A methionine sits in a loop beside helices that mix greasy side chains with acidic ones. This patch of a DUF892 family protein from Hyphomicrobiales is the target, and the binder is a nanobody. Every structure and outcome here is computed, with no lab measurement behind it.

Target sequence: MSEDHNAEFDCAGADSLESRAMALVNPASGLANDFLNVYNEILMLIELLPTMPELADDIAAWRPTSYRAYFLQSPLPGSAEALSVYARLDPGFRALFEASVEKLAECGVGAVDAISRAVASGAGDCGEQISEICAQATAHLRGRLHAAELLINHGHLVEGRDPQAIANELFSAA

Starting nanobody: DVQLQESGGGLVQAGGSLRLSCAASGSISGFFIMGWWRQAPGKEREFVARITNNGSIKLADSVKGRFTISIDSAENTLALQMNRLKPEDTAVYYCFALQGGAYWGQGTQVTVSS

The two are predicted to dock like this:
């Protein structure tokens, strides 16, 4: 047992849980940046498509995920602990983050749809046309990704403020 | 930053086998896609095979049934097993990784004589 002297607050167990979560989550927010890898992946695929048209199938197969679903399926050490931290976040802040993720997911799906239509119409045969479609898609995705990143990176710096005001500030940066 | 180094290329007679390896300097446990493309003289680079971080495999139609792609996480390598090689498989083979950026190896020559 740890040097902590209260069995009801088994610090070894509790410290281990929070220590593992804190190795994965950003302390500013209690959120894990790793979640955004799903969206960074589609962004990178879209950027590469004009020079690597074989990736069109990987773009078409891409699906958004929620924060919870991501960590339920994740093999990363600390994923279960990160979900426990997520469940204990301030509900207003969590709702703000989920709204940002919803917009990011919508943007990702829209990009996949637009690119799939362009590929089907033969725009992939002209690299300049597909390049412009991909550039527009990545610009929109980057904006939504940046908004989500700001919440993960700056959550604690806005502690105690109205969650709606925080959202308005962070979303306007996109 | 990931650096990729191919090995295992060489000269082989038609019907033979070769195994290409691609060593990565960074951890490939975080990759999204790794794969092999090839380029014959005077031709555009063409897709051969790729594997994703969830184990999904895609092979070009021209190599299905003959080539196998795999990851050895312990050795931090990507492999391409090439069986029943044909003269049309002659090309420079490039390793590719998508892992926080797009990375290419320098290429390894495979020559299949008739």
């Amino acid at each position: 047992m740890s040097e902590d002297h209260n069995a009801e607050f088994d610090c070894a167990g509790a410290d281990s849980l929070e220590s593992r979560a804190m190795a994965l989550v950003n302390p500013a927010s209690g959120l894990a940046n790793d979640f955004l890898n799903v969206y960074n992946e589609i962004l990178m695929l879209i950027e590469l498509l004009p020079t690597m048209p074989e990736l069109a199938d990987d773009i078409a197969a891409w699906r958004p995920t929620s924060y919870r679903a991501y960590f339920l399926q994740s093999p990363l050490p600390g994923s279960a602990e990160a979900l426990s931290v997520y469940a204990r976040l301030d509900p207003g802040f969590r709702a703000l983050f989920e709204a940002s993720v919803e917009k990011l997911a919508e943007c990702g799906v829209g990009a996949v749809d637009a690119i799939s239509r362009a590929v089907a119409s033969g725009a992939g045969d002209c690299g300049e046309q597909i390049s412009e479609i991909c550039a527009q898609a990545t610009a929109h995705l980057r904006g939504r990704l940046h908004a989500a990143e700001l919440l993960i990176n700056h959550g604690h710096l806005v502690e105690g403020r109205d969650p709606q005001a925080i959202a308005n500030e962070l979303f306007s940066a996109a | 930053d990931v650096q990729l180094q191919e090995s295992g290329g060489g000269l082989v007679q038609a019907g033979g086998s070769l195994r290409l390896s691609c060593a990565a300097s960074g951890s490939i446990s975080g990759f999204f896609i790794m794969g092999w493309w090839r380029q014959a003289p005077g031709k555009e680079r063409e897709f051969v095979a790729r594997i994703t971080n969830n184990g999904s495999i895609k092979l070009a139609d021209s190599v299905k049934g003959r080539f196998t792609i795999s990851i050895d996480s312990a050795e931090n390598t990507l492999a391409l097993q090439m069986n029943r090689l044909k003269p049309e498989d002659t090309a420079v083979y490039y390793c590719f990784a998508l892992q926080g950026g797009a990375y290419w190896g320098q290429g390894t020559q495979v020559t299949v004589s008739s």

Numbering runs sequentially along each chain, with no antibody scheme. At the start, the nanobody's W37, F96 and W104 gather around that methionine, target M52. Its R50 and K58 form salt bridges with target D58 and D57, respectively. Every swap is in the nanobody, and each design is compared with the current lead.

## Positions 33 and 53

Do I33L and N53K together enhance affinity, reduce it or leave it alone? They are predicted to enhance it. In CDR1, isoleucine only grazes target L45, L55 and D58, whereas leucine settles against L55. In CDR2, lysine makes as little contact with target E41 as asparagine does. The hydrophobic fit may help, but neither swap is tested alone. This design becomes the current lead.

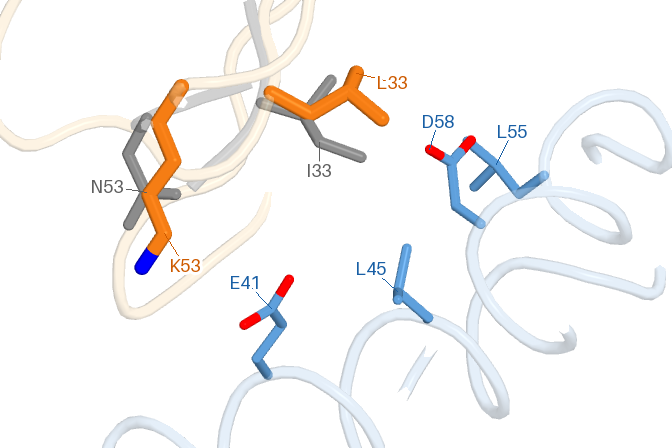
I33L and N53K near target E41, L45, L55 and D58, with old side chains gray, new ones orange and target residues blue. Each close-up shows one of several predicted models, with close polar atoms joined by dashes; only those that persist from model to model count as bonds in the text.

## Asparagine at 33

What does L33N do to affinity? It sharply reduces the predicted affinity, leaving no reliable binding pose. Asparagine is close to leucine in size but polar, so it probably makes a poor neighbour for target L55. Leucine stays.

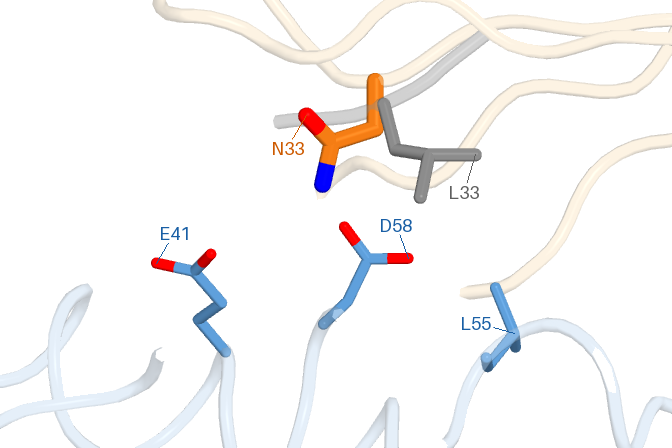
L33N laid onto the earlier pose, beside target E41, L55 and D58.

## Asparagine at 96

Would F96N loosen the nanobody's hold on the target or tighten it? It is predicted to loosen it greatly. The CDR3 phenylalanine rests against target M52, and without it the complex cannot be modelled with confidence. A small amide presumably cannot replace the ring's broad, greasy face, so the lead keeps F96.

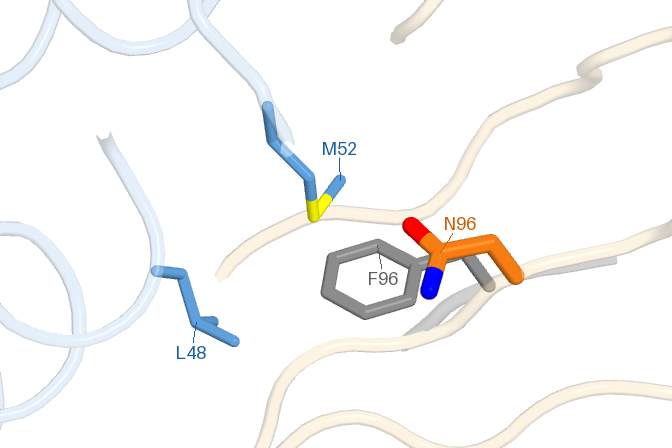
F96N beside target L48 and M52.

## Positions 32, 33 and 100

How do F32I, L33I and G100R alter recognition of the target? Predicted recognition is about the same. I32 keeps phenylalanine's contact with target E41, position 33 trades target L55 for D58, and R100, like glycine, only brushes target M44. The swaps may be harmless or may cancel out, and none is kept.

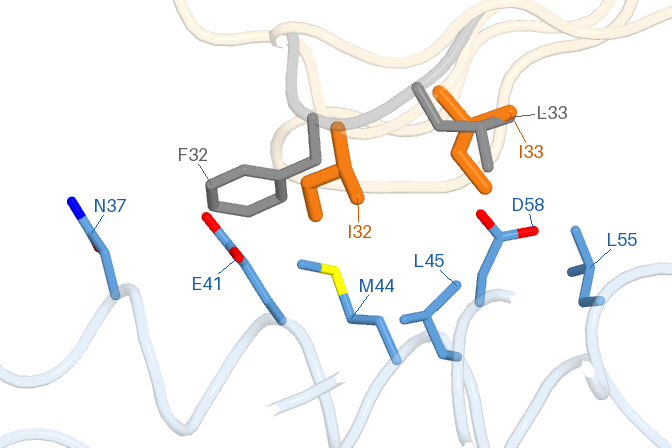
F32I and L33I among target E41, L45, L55 and D58.

## Positions 98 and 101

How would binding shift with L98F and G101L? It is predicted to weaken greatly, and no dependable pose emerges. In the lead, CDR3's L98 nestles among target M44, L45 and L48, while G101 skims M44. The extra bulk may crowd this helix, though either swap could be responsible. Both are dropped.

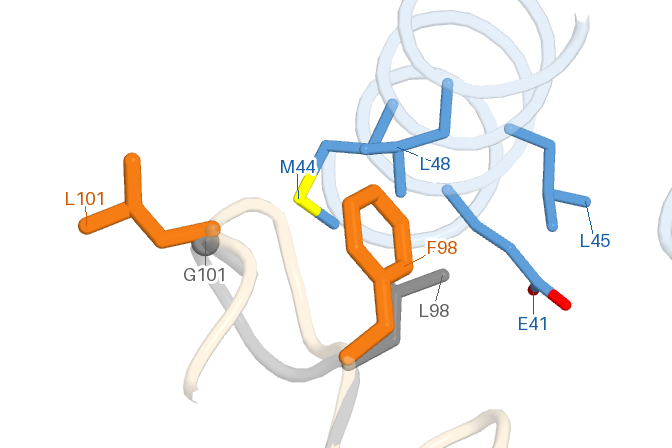
L98F and G101L laid onto the earlier pose, near target M44, L45 and L48.

## Positions 33, 50 and 98

Does the nanobody bind better with L33I, R50G and L98Y? No, predicted binding is far worse, with the pose left uncertain. Glycine cannot supply R50's salt bridge to target D58, and tyrosine puts a large ring where leucine fits the hydrophobic patch. Either could matter, and isoleucine at 33 cannot be cleared. The lead stands.

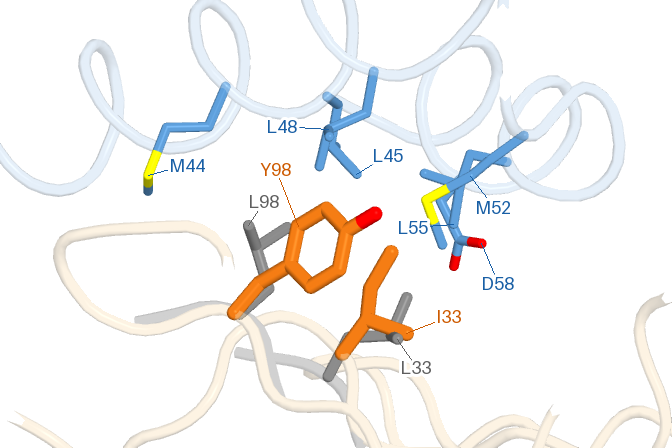
L98Y and L33I laid onto the earlier pose, near target M44, L45, L48 and L55.

## Arginine at 30

Is G30R helpful, harmful or neutral for affinity? It is predicted to be neutral. Glycine has no lasting contact, whereas arginine reaches from CDR1 to form a salt bridge with target D34. Meanwhile, L33 loses contact with target L55, possibly offsetting the gain. The swap is set aside.

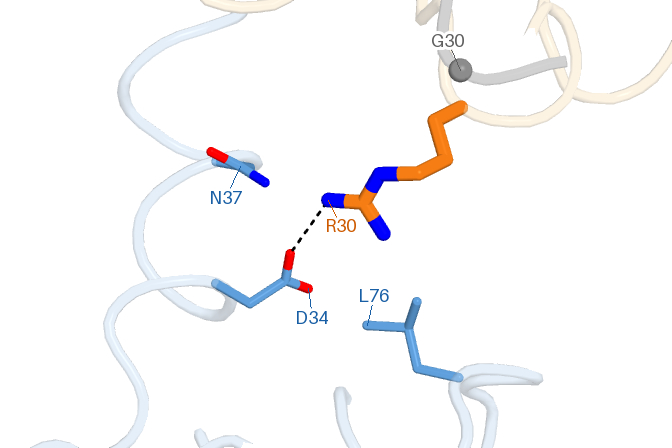
G30R near target D34, N37 and L76.

## Glutamine at 32

What happens to affinity with F32Q? The predicted affinity falls. Glutamine lies against target E41 just as phenylalanine does, and L33 again slips off target L55. That loss also occurs in the neutral G30R design, so the contacts don't fully explain the drop. F32 stays.

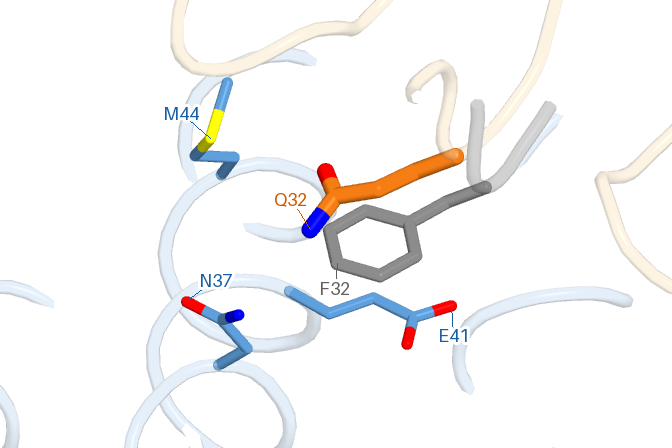
F32Q beside target N37, E41 and M44.

## Valine at 101

Would G101V help or hurt binding? It is predicted to hurt. Valine gets little more from target M44 than glycine does, while A102 leaves target L48 and L33 leaves target L55. A branched, greasy side chain may unsettle this stretch of CDR3. The lead is unchanged.

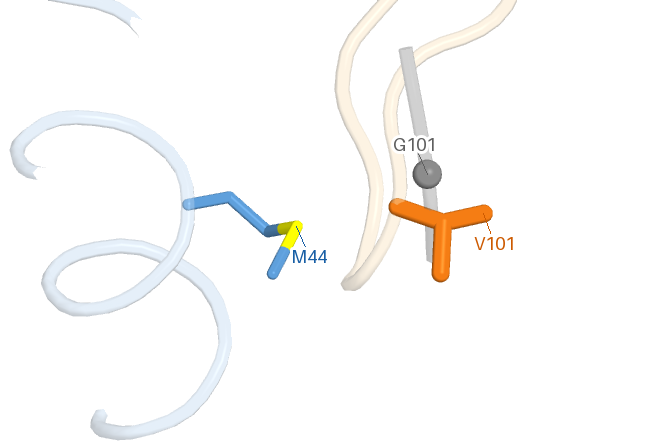
G101V beside target M44.

## Positions 30, 52 and 99

How does recognition change with G30R, T52R and Q99F? Predicted recognition improves. R30 pairs with target D34 and leans on L76. R52 turns threonine's faint contact with target D58 into a close fit and a salt bridge. F99 brushes target N37 and E41, where glutamine has no stable contact.

The nanobody also repositions: W37 gains contact with target E54, while L33 and L98 give up target L55 and L48, respectively. G30R alone is predicted to be neutral, so the gain seems to need at least one companion swap. All three enter the current lead.

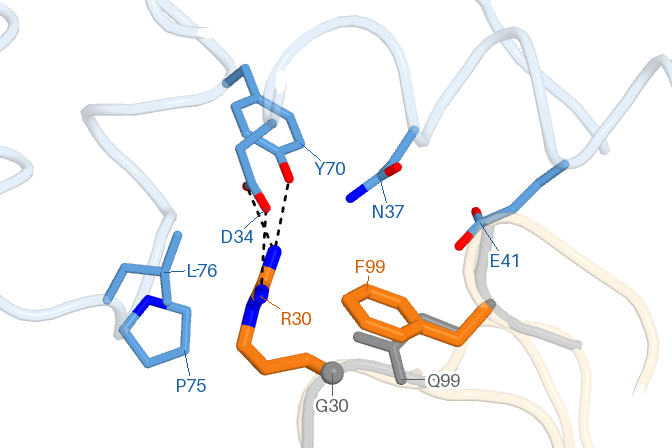
G30R and Q99F near target D34, N37, E41 and L76, with the old binder laid onto the new pose.

## Positions 30 and 33

Which way would R30K and L33F move binding? It is expected to weaken a lot. Lysine keeps the positive charge, yet loses the salt bridge to target D34 and only grazes L76. F33 contacts target L45 and L55 in place of leucine's D58. Those greasy contacts either fail to compensate or do harm themselves. Neither swap is kept.

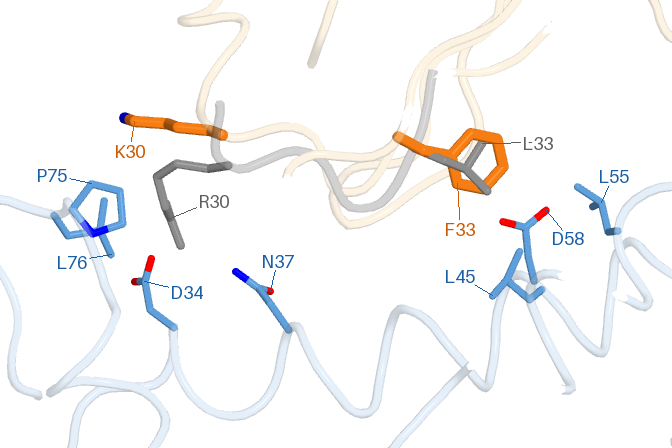
R30K and L33F near target D34, L45, L55, D58 and L76.

## Leucine at 32

Is binding better with F32L? No, it is predicted to be worse. Leucine keeps phenylalanine's contacts with target E41 and L45, but R30 comes away from target L76. The cost may therefore be indirect, through the way CDR1 sits. The lead holds.

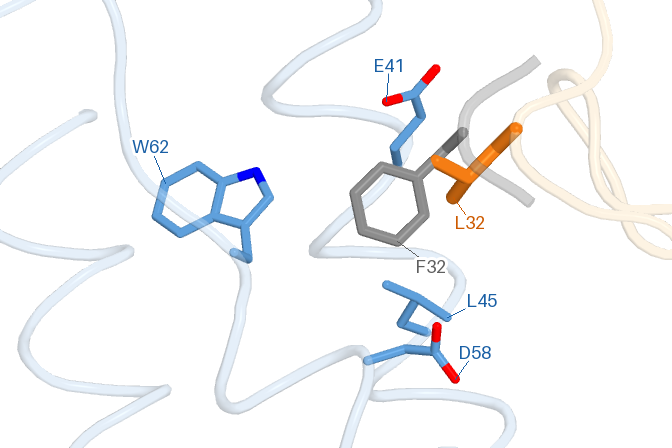
F32L beside target E41 and L45.

## Glycine at 102

Does A102G count as affinity-enhancing, affinity-reducing or neutral? Affinity-reducing, in the prediction. Alanine lightly touches target M44 and L48, glycine reaches only M44, and R50 fits less closely against target D58. Removing the methyl group may cost hydrophobic contact or loosen CDR3. Alanine stays.

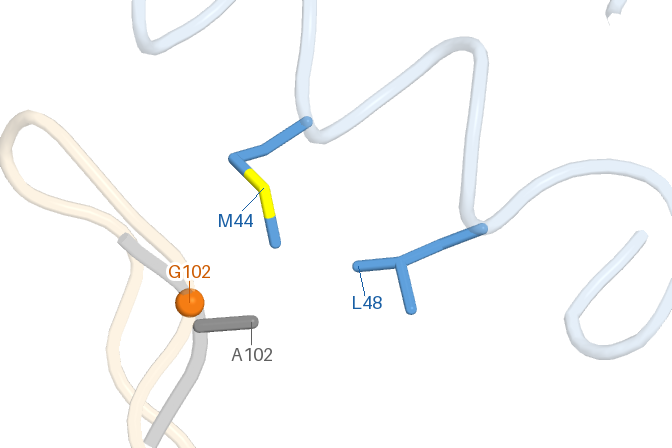
A102G beside target M44 and L48.

## Alanine at 30

What does R30A do to affinity? It lowers the predicted affinity. Alanine is too short and uncharged to keep arginine's salt bridge with target D34 or its contact with L76. Arginine thus appears useful in this pose, although adding it to the earlier lead leaves the prediction about the same. It remains.

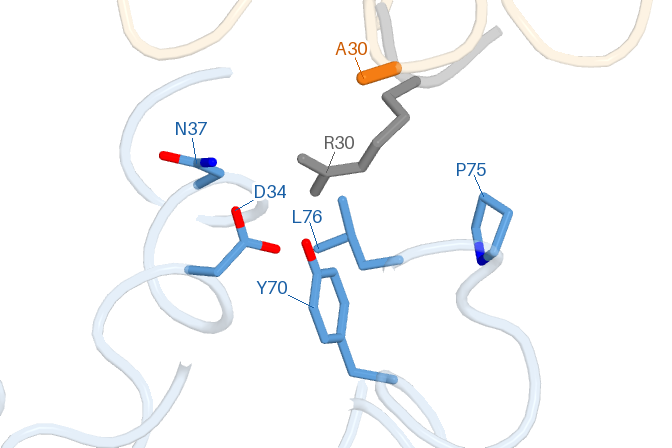
R30A near target D34, N37 and L76.

## Aspartate at 101

Would G101D make for a worse binder or a better one? A better one, by prediction. Aspartate, like glycine, hardly meets target M44, but its neighbours change. G100's backbone gains a hydrogen bond to target E41, and A102 closes onto M44, even as W37 loses its hydrogen bond and contact with target E54. Aspartate may favor a useful loop shape that valine does not. It joins the current lead.

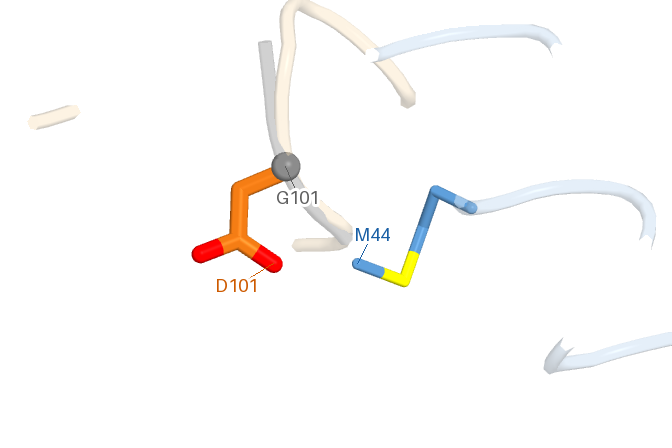
G101D beside target M44.

## Alanine at 32

How does F32A affect recognition? Predicted recognition improves. Alanine gives up phenylalanine's contact with target L45 but keeps E41, and R52 gains close contact with target D58. A very small side chain may let the nanobody settle in a way that the mid-sized glutamine and leucine do not. This is the new current lead.

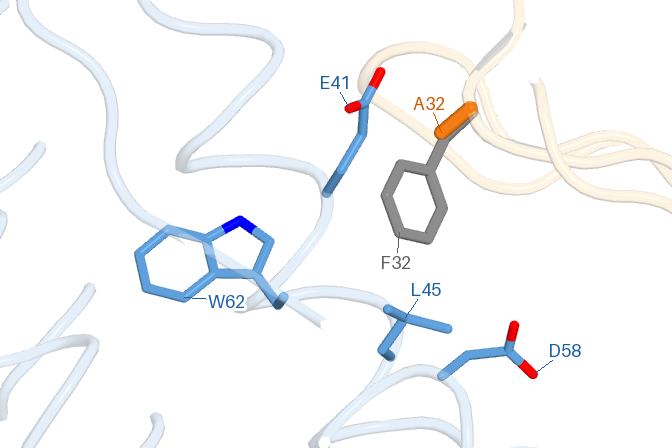
F32A beside target E41, L45 and D58.

## Positions 50, 58 and 100

How would binding respond to R50H, K58R and G100Y? It is predicted to weaken drastically, with no trustworthy pose. Shorter, mostly neutral histidine is a poor substitute in R50's salt bridge to target D58. Arginine retains K58's charge but may not reproduce its bonds to target D57 and the E54 backbone. Tyrosine adds bulk where G100 bonds to target E41. The blame cannot be divided, and all are dropped.

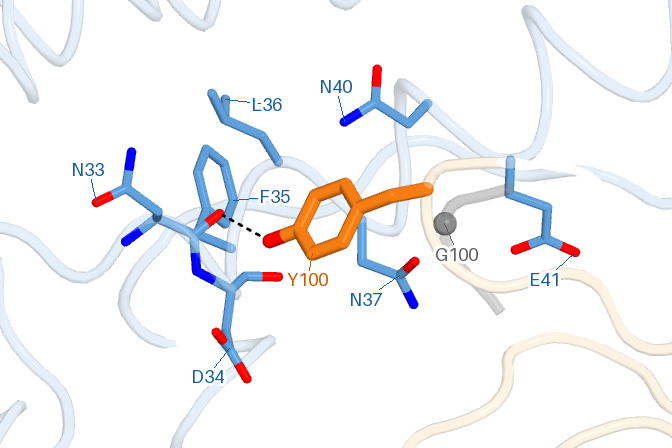
G100Y near target N37, N40 and E41.

## Histidine at 100

Does G100H give better binding? No, predicted binding is far worse. The backbone hydrogen bond to target E41 disappears, histidine merely skims target N37, N40 and M44, and L98 also loses E41. An earlier design tolerates arginine here alongside other swaps, so glycine may matter chiefly once that bond has formed. G100 stays.

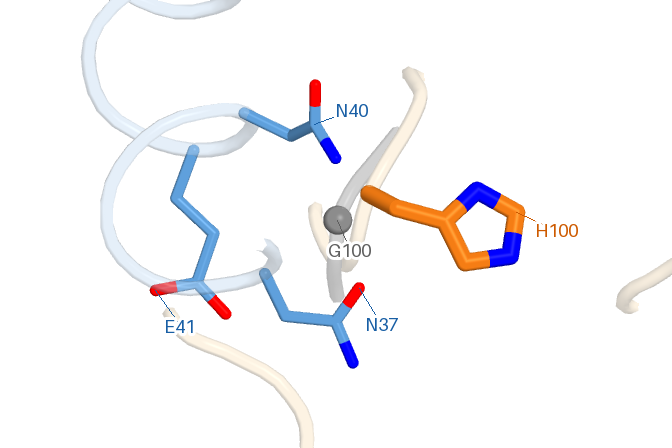
G100H near target N37, N40 and E41.

## What this target wants

The best design carries G30R, F32A, I33L, T52R, N53K, Q99F and G101D. Its modelled interface is confident, and its predicted binding is far better than at the start.

Final nanobody: DVQLQESGGGLVQAGGSLRLSCAASGSISRFALMGWWRQAPGKEREFVARIRKNGSIKLADSVKGRFTISIDSAENTLALQMNRLKPEDTAVYYCFALFGDAYWGQGTQVTVSS

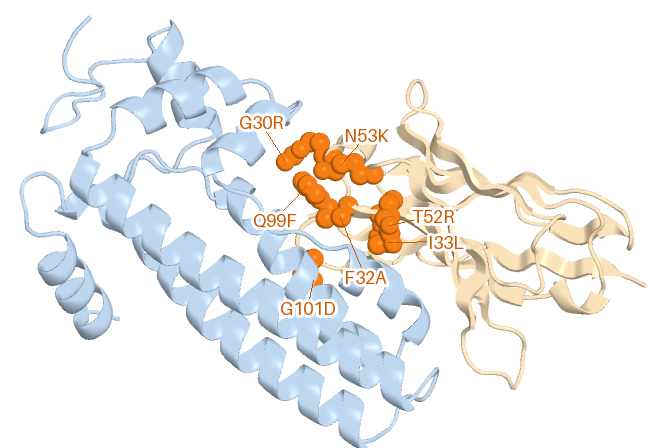
The final complex, with the target pale blue, the binder pale orange and side chains that differ from the start as orange spheres.

The predictions favor a hydrophobic centre flanked by positive charges. The nanobody's aromatic W37, F96 and W104 surround target M52, while L98 and A102 cover target M44. On the acidic flanks, R30 pairs with target D34, R50 and R52 with D58, and K58 with D57, though only R30 is tested alone.

They also favor a small alanine at 32, leucine at 33, and glycine at 100 followed by aspartate, with the glycine's backbone bonding to target E41. They disfavor asparagine at 33 or 96, glutamine or leucine at 32, histidine at 100, valine at 101, and trimming R30 or A102. Rings at 98 and replacements for R50 also look risky, though they appear only alongside other swaps.